Reading side-chain swaps in a nanobody against a HipA-domain protein

The target is a HipA N-terminal subdomain 1 domain-containing protein from Betaproteobacteria: MTQHYYPTEHQGKPATIMMGWDRPLQGFFMVIEDGQNRGKYIYSNLDDPELIQFGGLPPCLDPFLAKLEALGLSVPDVMLDAIELDAALNEGNRRVEYNRDGSVKPQENKSAGR

The starting binder is a 123-residue nanobody: QVQLQESGGGLVQAGGSLRLSCAASGRNLIFYIMGWFRQAPGKEREFVTAITWRVGLTNYADSVKGRFTISRDNAKNTAYLQMNSLKPEDTAVYYCAGWPVRVGGSRQFQRYWGQGTQVTVSS

Co-folded model of the target and the binder:
Amino acid sequence: MTQHYYPTEHQGKPATIMMGWDRPLQGFFMVIEDGQNRGKYIYSNLDDPELIQFGGLPPCLDPFLAKLEALGLSVPDVMLDAIELDAALNEGNRRVEYNRDGSVKPQENKSAGR
Amino acid sequence: QVQLQESGGGLVQAGGSLRLSCAASGRNLIFYIMGWFRQAPGKEREFVTAITWRVGLTNYADSVKGRFTISRDNAKNTAYLQMNSLKPEDTAVYYCAGWPVRVGGSRQFQRYWGQGTQVTVSS
Repeated sequence: MTQHYYPTEHQGKPATIMMGWDRPLQGFFMVIEDGQNRGKYIYSNLDDPELIQFGGLPPCLDPFLAKLEALGLSVPDVMLDAIELDAALNEGNRRVEYNRDGSVKPQENKSAGR
Repeated sequence: QVQLQESGGGLVQAGGSLRLSCAASGRNLIFYIMGWFRQAPGKEREFVTAITWRVGLTNYADSVKGRFTISRDNAKNTAYLQMNSLKPEDTAVYYCAGWPVRVGGSRQFQRYWGQGTQVTVSS
């Protein structure tokens, strides 16, 4: 799967949004982890009753964008475009970490120009 | 239904340039990704390049990087492929591809194809 990480805050506390494309299951995913409680999820696509018809992995990002809005959260447009491009090209394994301003963190990973 | 129409193909000498266009028709759709694939005689269709809608993020196949440039005009729902320094191995039928948002009633994203335009590079 492709994994895009964005640091944010929810209700004044640190949180991490992870989104991506799951190539084996041919669907998108989103997890929002509580930054102060390891292994605690504010949201997981696998727990969402509205996604049952998709097995938790919808074929578009719209349900996740709606969920983010309902939680008062957002992610950078460049991150959304990168995830959609992953799905369009059926990428298998990628990891991308973003700064709060939406730029990609400098790292040894080869995030080729997309 | 959504249609993609390529134009701008033709015959060009090696080292020359061509500009392809792909106009998308569809009043209730946004193409969040538009791109180009090509198919040479006796070969499988291969990815050339794609561009995203929101920020114009691009991806290029290694074989065309530095020579081809994709761009798009969101207001015209059109993608462009500027092909410079053309080589005989670029000879192929070039297909426009588009990924629409909110394809009606489908659980899966449907990729749309154009009819293709022939590019022939002679030496």

The site centres on a helical stretch of the target, where acidic Asp77, Asp81 and Glu84 lie among nonpolar Val78, Leu80, Ala82, Leu85, Ala88 and Leu89. The binder's CDR2 loop gathers around target Asp81, CDR1 meets Glu84 and Leu85, and CDR3 reaches Ala88 and a target loop at Pro59 and Cys60.

All structures and outcomes here are computed predictions, untested by experiment. Numbering is sequential along each chain and follows no antibody scheme. Each variant makes its swaps in the parent sequence, meaning the best binder so far.

1. In CDR2, Thr52 hydrogen-bonds to target Asp81 and rests against Leu85, Trp53 grazes Asp81, and Thr58 has no lasting contact. Does T52R/W53I/T58D hurt or help binding? It is predicted to hurt badly, and no reliable bound arrangement emerges. Arginine might seem suited to an acidic helix, but it may be too long for threonine's niche. The other swaps could share the blame.

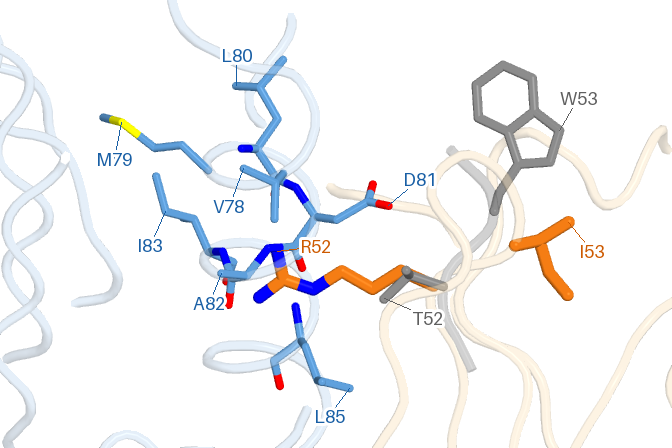
T52R/W53I overlaid on the parent's pose near target Asp81 and Leu85, with old side chains gray, new ones orange and target residues blue. Here and below, any dashes link polar atoms that lie close in one sampled model; only those that persist from model to model count as bonds in the text.

2. Val103 in CDR3 has no stable contact with the target. Would V103T be a gain or a loss? A predicted gain, and the swap enters the parent sequence. Thr103 is similar in size and more polar, but it finds no partner on the target either, so the contacts do not explain the result.

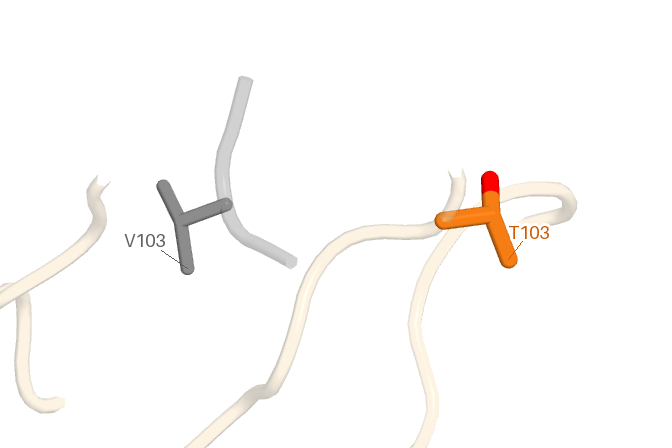
V103T, with the old binder overlaid on the new pose and no target residue close enough to draw.

3. In CDR2, Leu57 lies against target Asp81, Ala82 and Leu85, while Asn59 meets target Leu89. How does L57D/N59S alter the interaction? The modelled interaction is greatly diminished, and the binder can no longer be placed with confidence. A plausible cause is that Asp57 replaces nonpolar cover with a negative charge beside target Asp81, although shortening Asn59 may also matter.

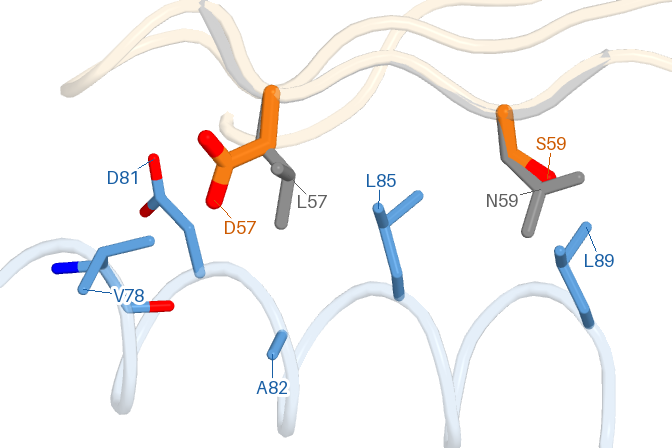
L57D/N59S overlaid on the parent's pose, with target Asp81, Ala82, Leu85 and Leu89.

4. Tyr32 in CDR1 leans on target Glu84, and Gln108 in CDR3 brushes target Pro59. How is binding affected by Y32I/Q108V? Positively, in the prediction, and both swaps are kept. Ile32 still meets Glu84, Val108 has no regular partner, and binder Arg54 gains a salt bridge to Glu84. The smaller residue at 32 may give that charge pair room, though neither swap is tested alone.

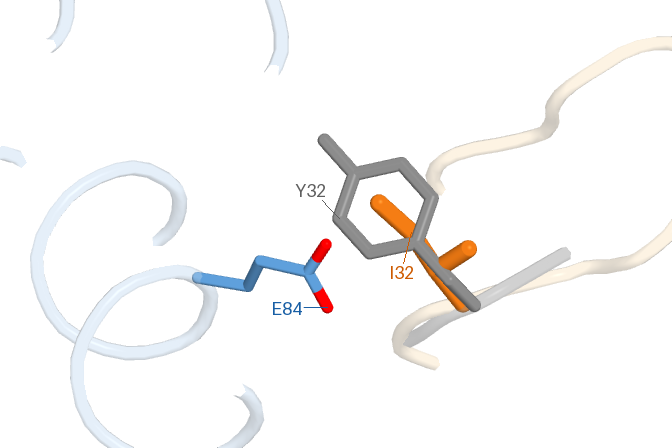
Y32I beside target Glu84.

5. Binder Leu57 covers target Asp81, Ala82 and Leu85. In CDR3, Arg107 skims target Pro59, and Phe109 now sits on target Ala87 and Ala88. Is L57K/R107F/F109W expected to improve, impair or maintain binding? It likely impairs it severely, leaving no trustworthy pose. Lysine may be a poor substitute on leucine's partly nonpolar patch, or the new rings may crowd CDR3.

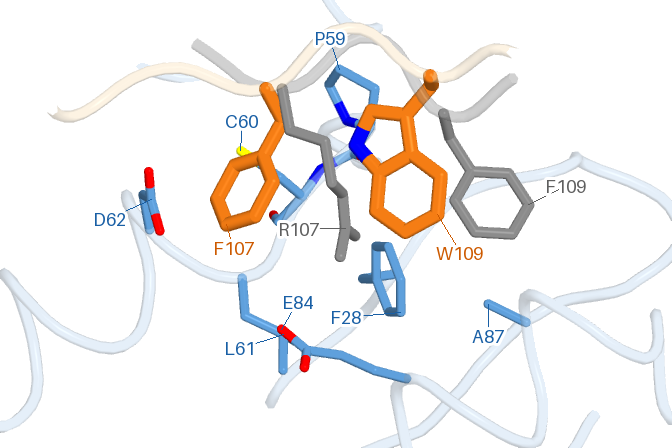
R107F/F109W overlaid on the parent's pose, near target Phe28, Pro59, Asp62 and Ala87.

6. Arg54 in CDR2 runs along target Asp77 and Leu80, forms salt bridges with Asp81 and Glu84, and has a backbone hydrogen bond to Asp81. Does R54N hurt or help? It hurts predicted binding. Asn54 touches and hydrogen-bonds to Asp77 but gives up the rest. A short, neutral amide apparently cannot replace arginine's reach and charge among these carboxylates.

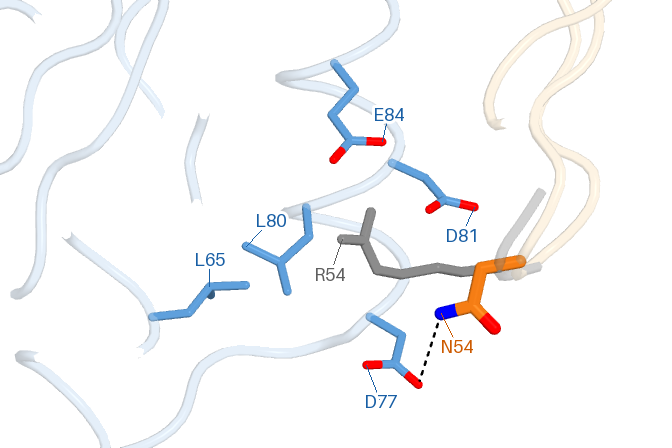
R54N among target Asp77, Leu80, Asp81 and Glu84.

7. Neither Val101 nor Arg102 in CDR3 holds on to the target. Would V101I/R102E be a gain or a loss? A computed gain, and the pair is carried forward. The new residues also stay out of the interface, but binder Arg107 now lies against target Asp62 and forms a salt bridge with it. The effect may be indirect, through the shape or charge of CDR3.

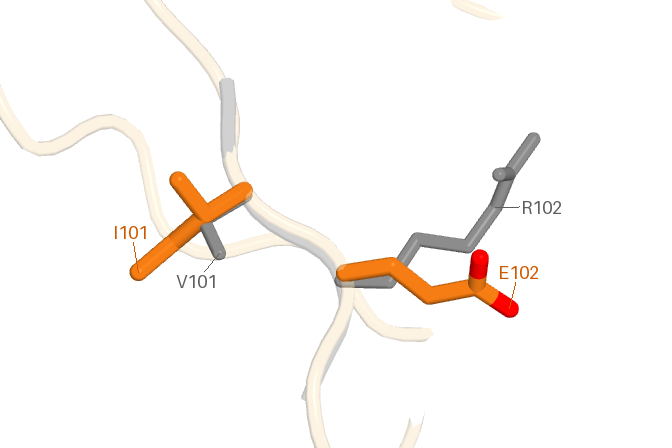
V101I/R102E, with no target residue near enough to show.

8. Binder Thr52 hydrogen-bonds to target Asp81 and touches Leu85. In CDR3, Trp99 rests on target Ala88, and Arg107 meets target Cys60 and pairs with Asp62. How does T52M/W99F/R107A alter the interaction? It is predicted to be sharply diminished, with no dependable placement of the binder. Methionine lacks threonine's hydroxyl, phenylalanine offers a smaller ring and alanine has no charge, so several losses may add up.

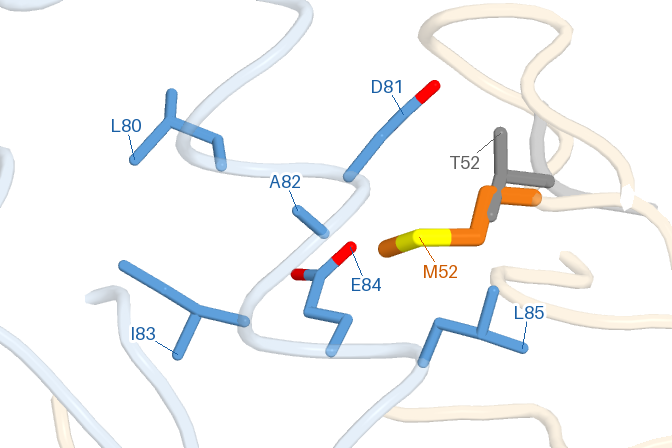
T52M overlaid on the parent's pose, near target Asp81, Glu84 and Leu85.

9. Binder Ile32 touches target Glu84, while Arg107 engages target Cys60 and Asp62. How is binding affected by I32H/R107P? Negatively, as modelled. His32 adds a hydrogen bond to Glu84, but Pro107 has no lasting contact. Binder Val108 reaches target Trp21, and Phe109 leaves target Ala87 and Ala88 for Gln26. This shift of CDR3 may cost more than the new bond returns, though neither swap can be singled out.

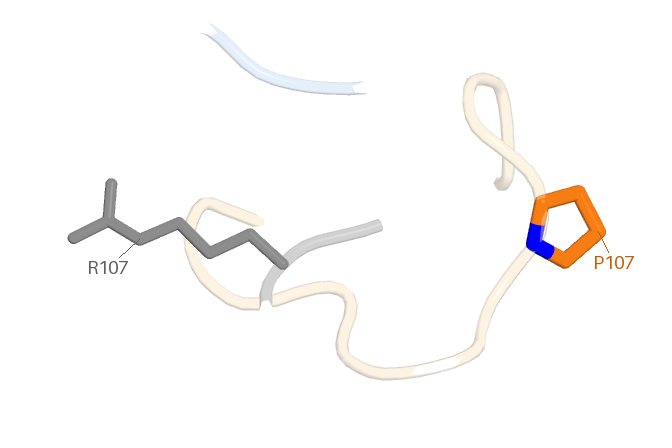
R107P, with the old binder overlaid on the new pose and no target residue within drawing range.

10. Val55 in CDR2 nestles against target Asp77, Val78 and Asp81, with a backbone hydrogen bond to Asp81, and binder Arg107 holds target Cys60 and Asp62. Does V55T/R107P improve, impair or maintain binding? It is expected to impair it. Thr55 adds a side-chain hydrogen bond to Asp81, Pro107 keeps only Cys60, and binder Trp53 loses a hydrogen bond that it makes to target Glu84 in the parent sequence. The added bond seems not to offset the losses.

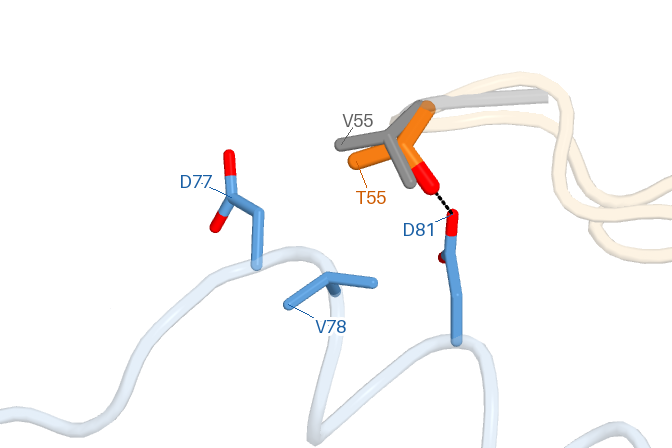
V55T beside target Asp77, Val78 and Asp81.

11. Ile33 in CDR1 contacts target Glu84, Leu85 and Ala88, Gly56 in CDR2 just reaches Asp81, and binder Phe109 covers Glu84, Ala87 and Ala88. Does I33L/G56K/F109E hurt or help? It hurts predicted binding greatly. Leu33 retains only Leu85, Lys56 merely grazes Asp81, and Glu109 disengages. Binder Leu57 and Asn59 pick up target Val78 and Leu85, respectively, but binder Trp53 and Arg54 lose their bonds to Glu84, and Arg107 no longer lies against target Asp62. Trading a ring for a carboxylate near an acidic helix is one likely contributor.

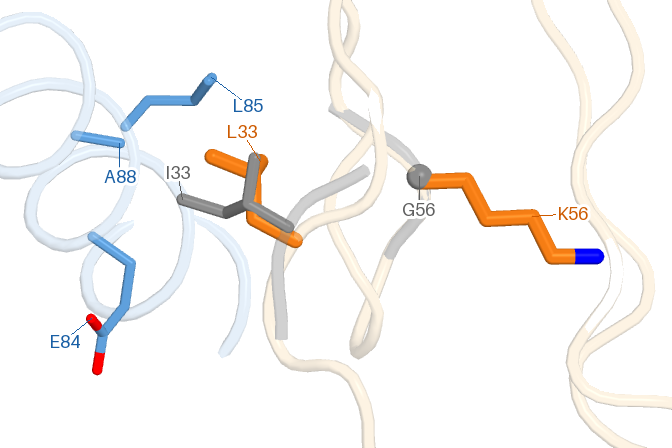
I33L/G56K with target Glu84, Leu85 and Ala88.

12. Binder Val55 sits against target Asp77, Val78 and Asp81, whereas Ser106 in CDR3 has no regular partner. Would V55T/S106I be a gain or a loss? A large predicted loss. Thr55 again hydrogen-bonds to Asp81, and Ile106 brushes target Phe54. However, binder Ile33 leaves target Ala88, Trp53 loses its bond to Glu84, and Arg54 loses its backbone bond to Asp81. The swaps may together unsettle the fit along the helix.

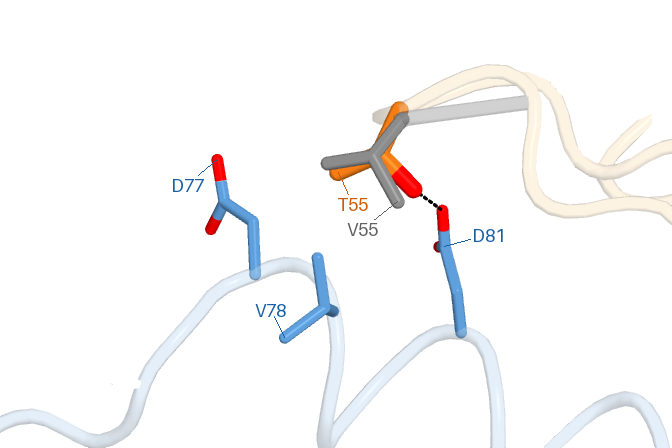
V55T with target Asp77, Val78 and Asp81 around it.

13. In CDR3, Trp99 rests on target Ala88, and Phe109 on target Glu84, Ala87 and Ala88. How does W99M/F109W alter the interaction? The computed interaction is diminished. Met99 keeps Ala88, while Trp109 now touches target Trp21, Phe28 and Ala87. Binder Arg111 gains a hydrogen bond to the backbone of Ala88, but binder Trp53 loses its bond to Glu84. The larger ring at 109 may draw CDR3 into a less favorable position.

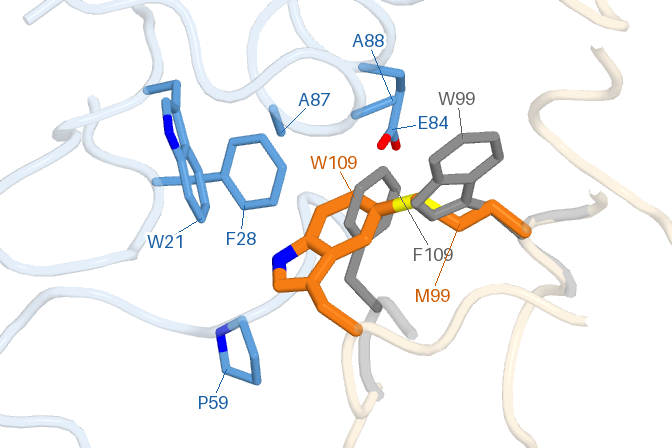
W99M/F109W near target Trp21, Phe28, Ala87 and Ala88.

14. Binder Arg54 and Val55 both touch target Asp77 and make backbone hydrogen bonds to Asp81, and the arginine pairs with Asp81 and Glu84. How is binding affected by R54N/V55H? Very negatively, by prediction, with no convincing complex. R54N alone is already unfavorable, and the steeper fall suggests that histidine also fits poorly in valine's small space.

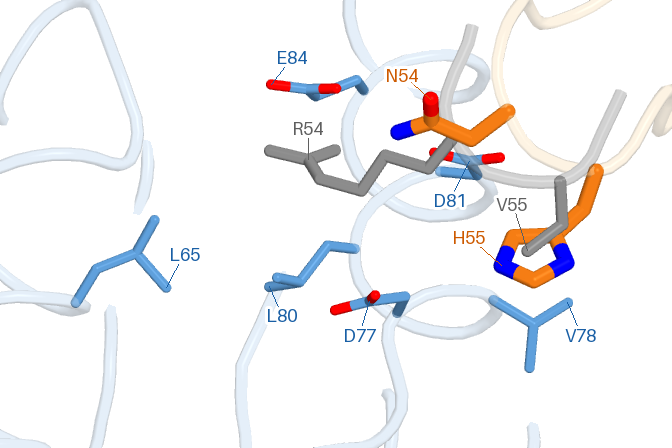
R54N/V55H near target Asp77, Val78, Asp81 and Glu84.

15. Binder Ile32 leans on target Glu84, and Arg54 spans target Asp77, Leu80, Asp81 and Glu84. Is I32P/R54T predicted to improve, impair or maintain binding? It likely impairs it by a wide margin. Pro32 hardly reaches Glu84, Thr54 retains only Asp77, and binder Trp53 loses its hydrogen bond. Releasing Glu84 from several sides probably accounts for much of the drop.

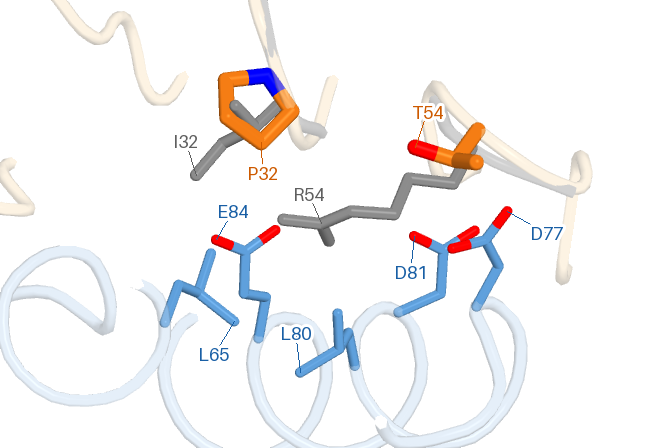
I32P/R54T with target Asp77, Leu80, Asp81 and Glu84.

16. Binder Thr52 and Arg54 both bond to target Asp81, with Thr52 also meeting Leu85 and Arg54 reaching Asp77, Leu80 and Glu84. Does T52Y/R54P hurt or help? It is expected to hurt severely, and the binder's position becomes uncertain. Tyrosine is much bulkier than threonine, and proline has neither a charge nor a backbone NH to donate, so either could undo the hold on Asp81.

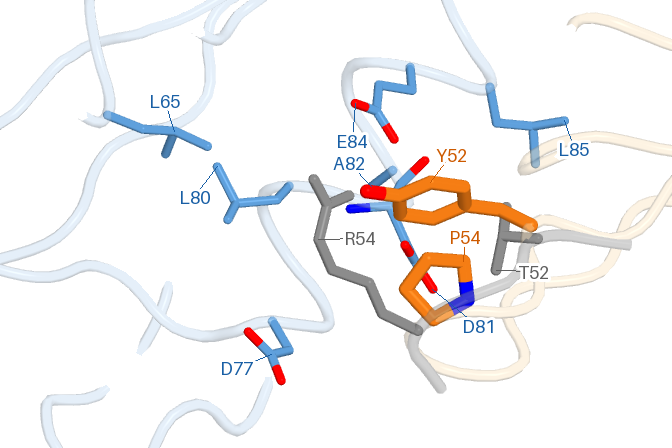
T52Y/R54P overlaid on the parent's pose, near target Asp77, Asp81, Glu84 and Leu85.

17. Binder Arg54 pairs with target Asp81 and Glu84, Leu57 touches target Asp81 and Ala82, and Arg107 pairs with target Asp62. Would R54Y/L57Q/R107A be a gain or a loss? A heavy modelled loss, with no reliable pose to inspect. Removing positive charges opposite an acidic surface while making position 57 polar plausibly explains it, but the shares cannot be separated.

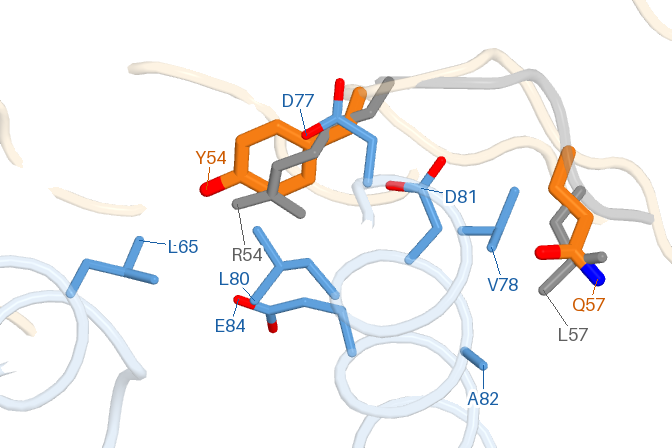
R54Y/L57Q near target Val78, Asp81, Ala82 and Glu84.

18. Leu29 and Phe31 in CDR1 make no consistent contact, while binder Arg107 touches target Cys60 and forms its salt bridge with Asp62. How does L29F/F31L/R107P alter the interaction? The predicted interaction is enhanced, and this becomes the parent sequence. Phe29 and Leu31 stay out of the interface. Pro107 gives up the salt bridge but settles on target Pro59 and Cys60, and binder Phe109 also reaches Pro59. Since R107P appears in the unfavorable variants 9 and 10, its value seems to depend on the accompanying swaps, and the CDR1 changes may contribute indirectly.

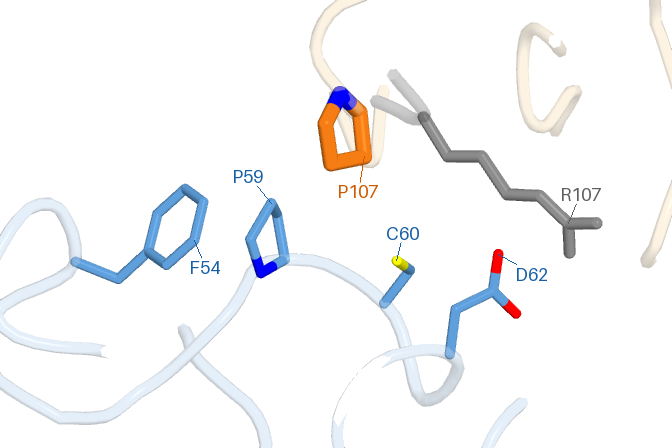
R107P beside target Phe54, Pro59, Cys60 and Asp62.

19. Leu57 in CDR2 now lies against target Val78, Asp81 and Ala82. How is binding affected by L57Y? Negatively, as computed. Tyr57 exchanges those neighbors for target Leu85, and binder Phe109 slips off target Pro59. The ring is probably too large or too flat for the spot that leucine fills.

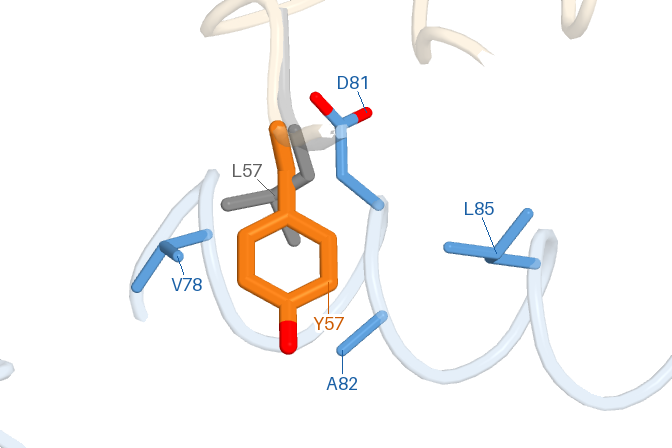
L57Y with target Val78, Asp81, Ala82 and Leu85.

The best design overall is variant 18, which is predicted to bind far better than the start and carries L29F/F31L/Y32I/V101I/R102E/V103T/R107P/Q108V.

Its sequence is: QVQLQESGGGLVQAGGSLRLSCAASGRNFILIIMGWFRQAPGKEREFVTAITWRVGLTNYADSVKGRFTISRDNAKNTAYLQMNSLKPEDTAVYYCAGWPIETGGSPVFQRYWGQGTQVTVSS

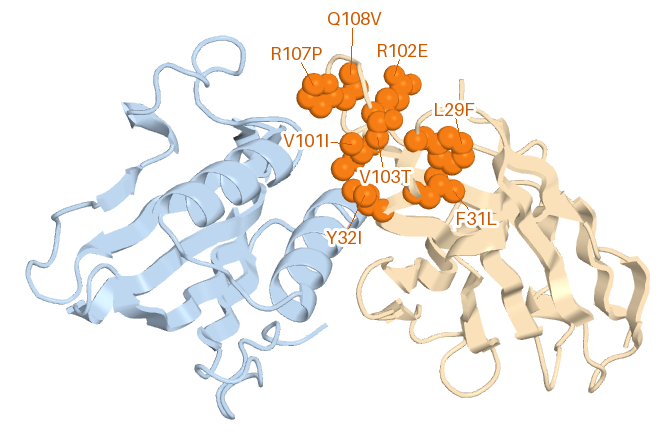
The final complex, with the target pale blue, the binder pale orange and side chains that differ from the start shown as orange spheres.

The predictions favor a binder that keeps CDR2 intact around target Asp81. That means a small hydroxyl-bearing residue at 52, a long, positive arginine at 54, compact valine at 55 and aliphatic leucine at 57. Single swaps support Arg54 and Leu57 directly, while the case for Thr52 and Val55 rests on combined swaps. Target Glu84 is best met by Arg54's salt bridge, Trp53's hydrogen bond and the binder's isoleucines at 32 and 33.

Farther along, the predictions favor mostly nonpolar cover: binder Trp99 on target Ala88, Phe109 on target Pro59, Ala87 and Ala88, and framework Phe47 with Asn59 on target Leu89. Binder position 107 can offer arginine to target Asp62 or, in a suitable background, proline to Pro59 and Cys60.

They disfavor shortening or neutralizing Arg54, putting bulk at 52 or 55, charge or a ring at 57, and an acid at 109. An extra hydrogen bond does not appear to pay when existing contacts are lost with it. The predicted gains all come from swaps in CDR1 and CDR3, mostly at the edge of the interface or outside it.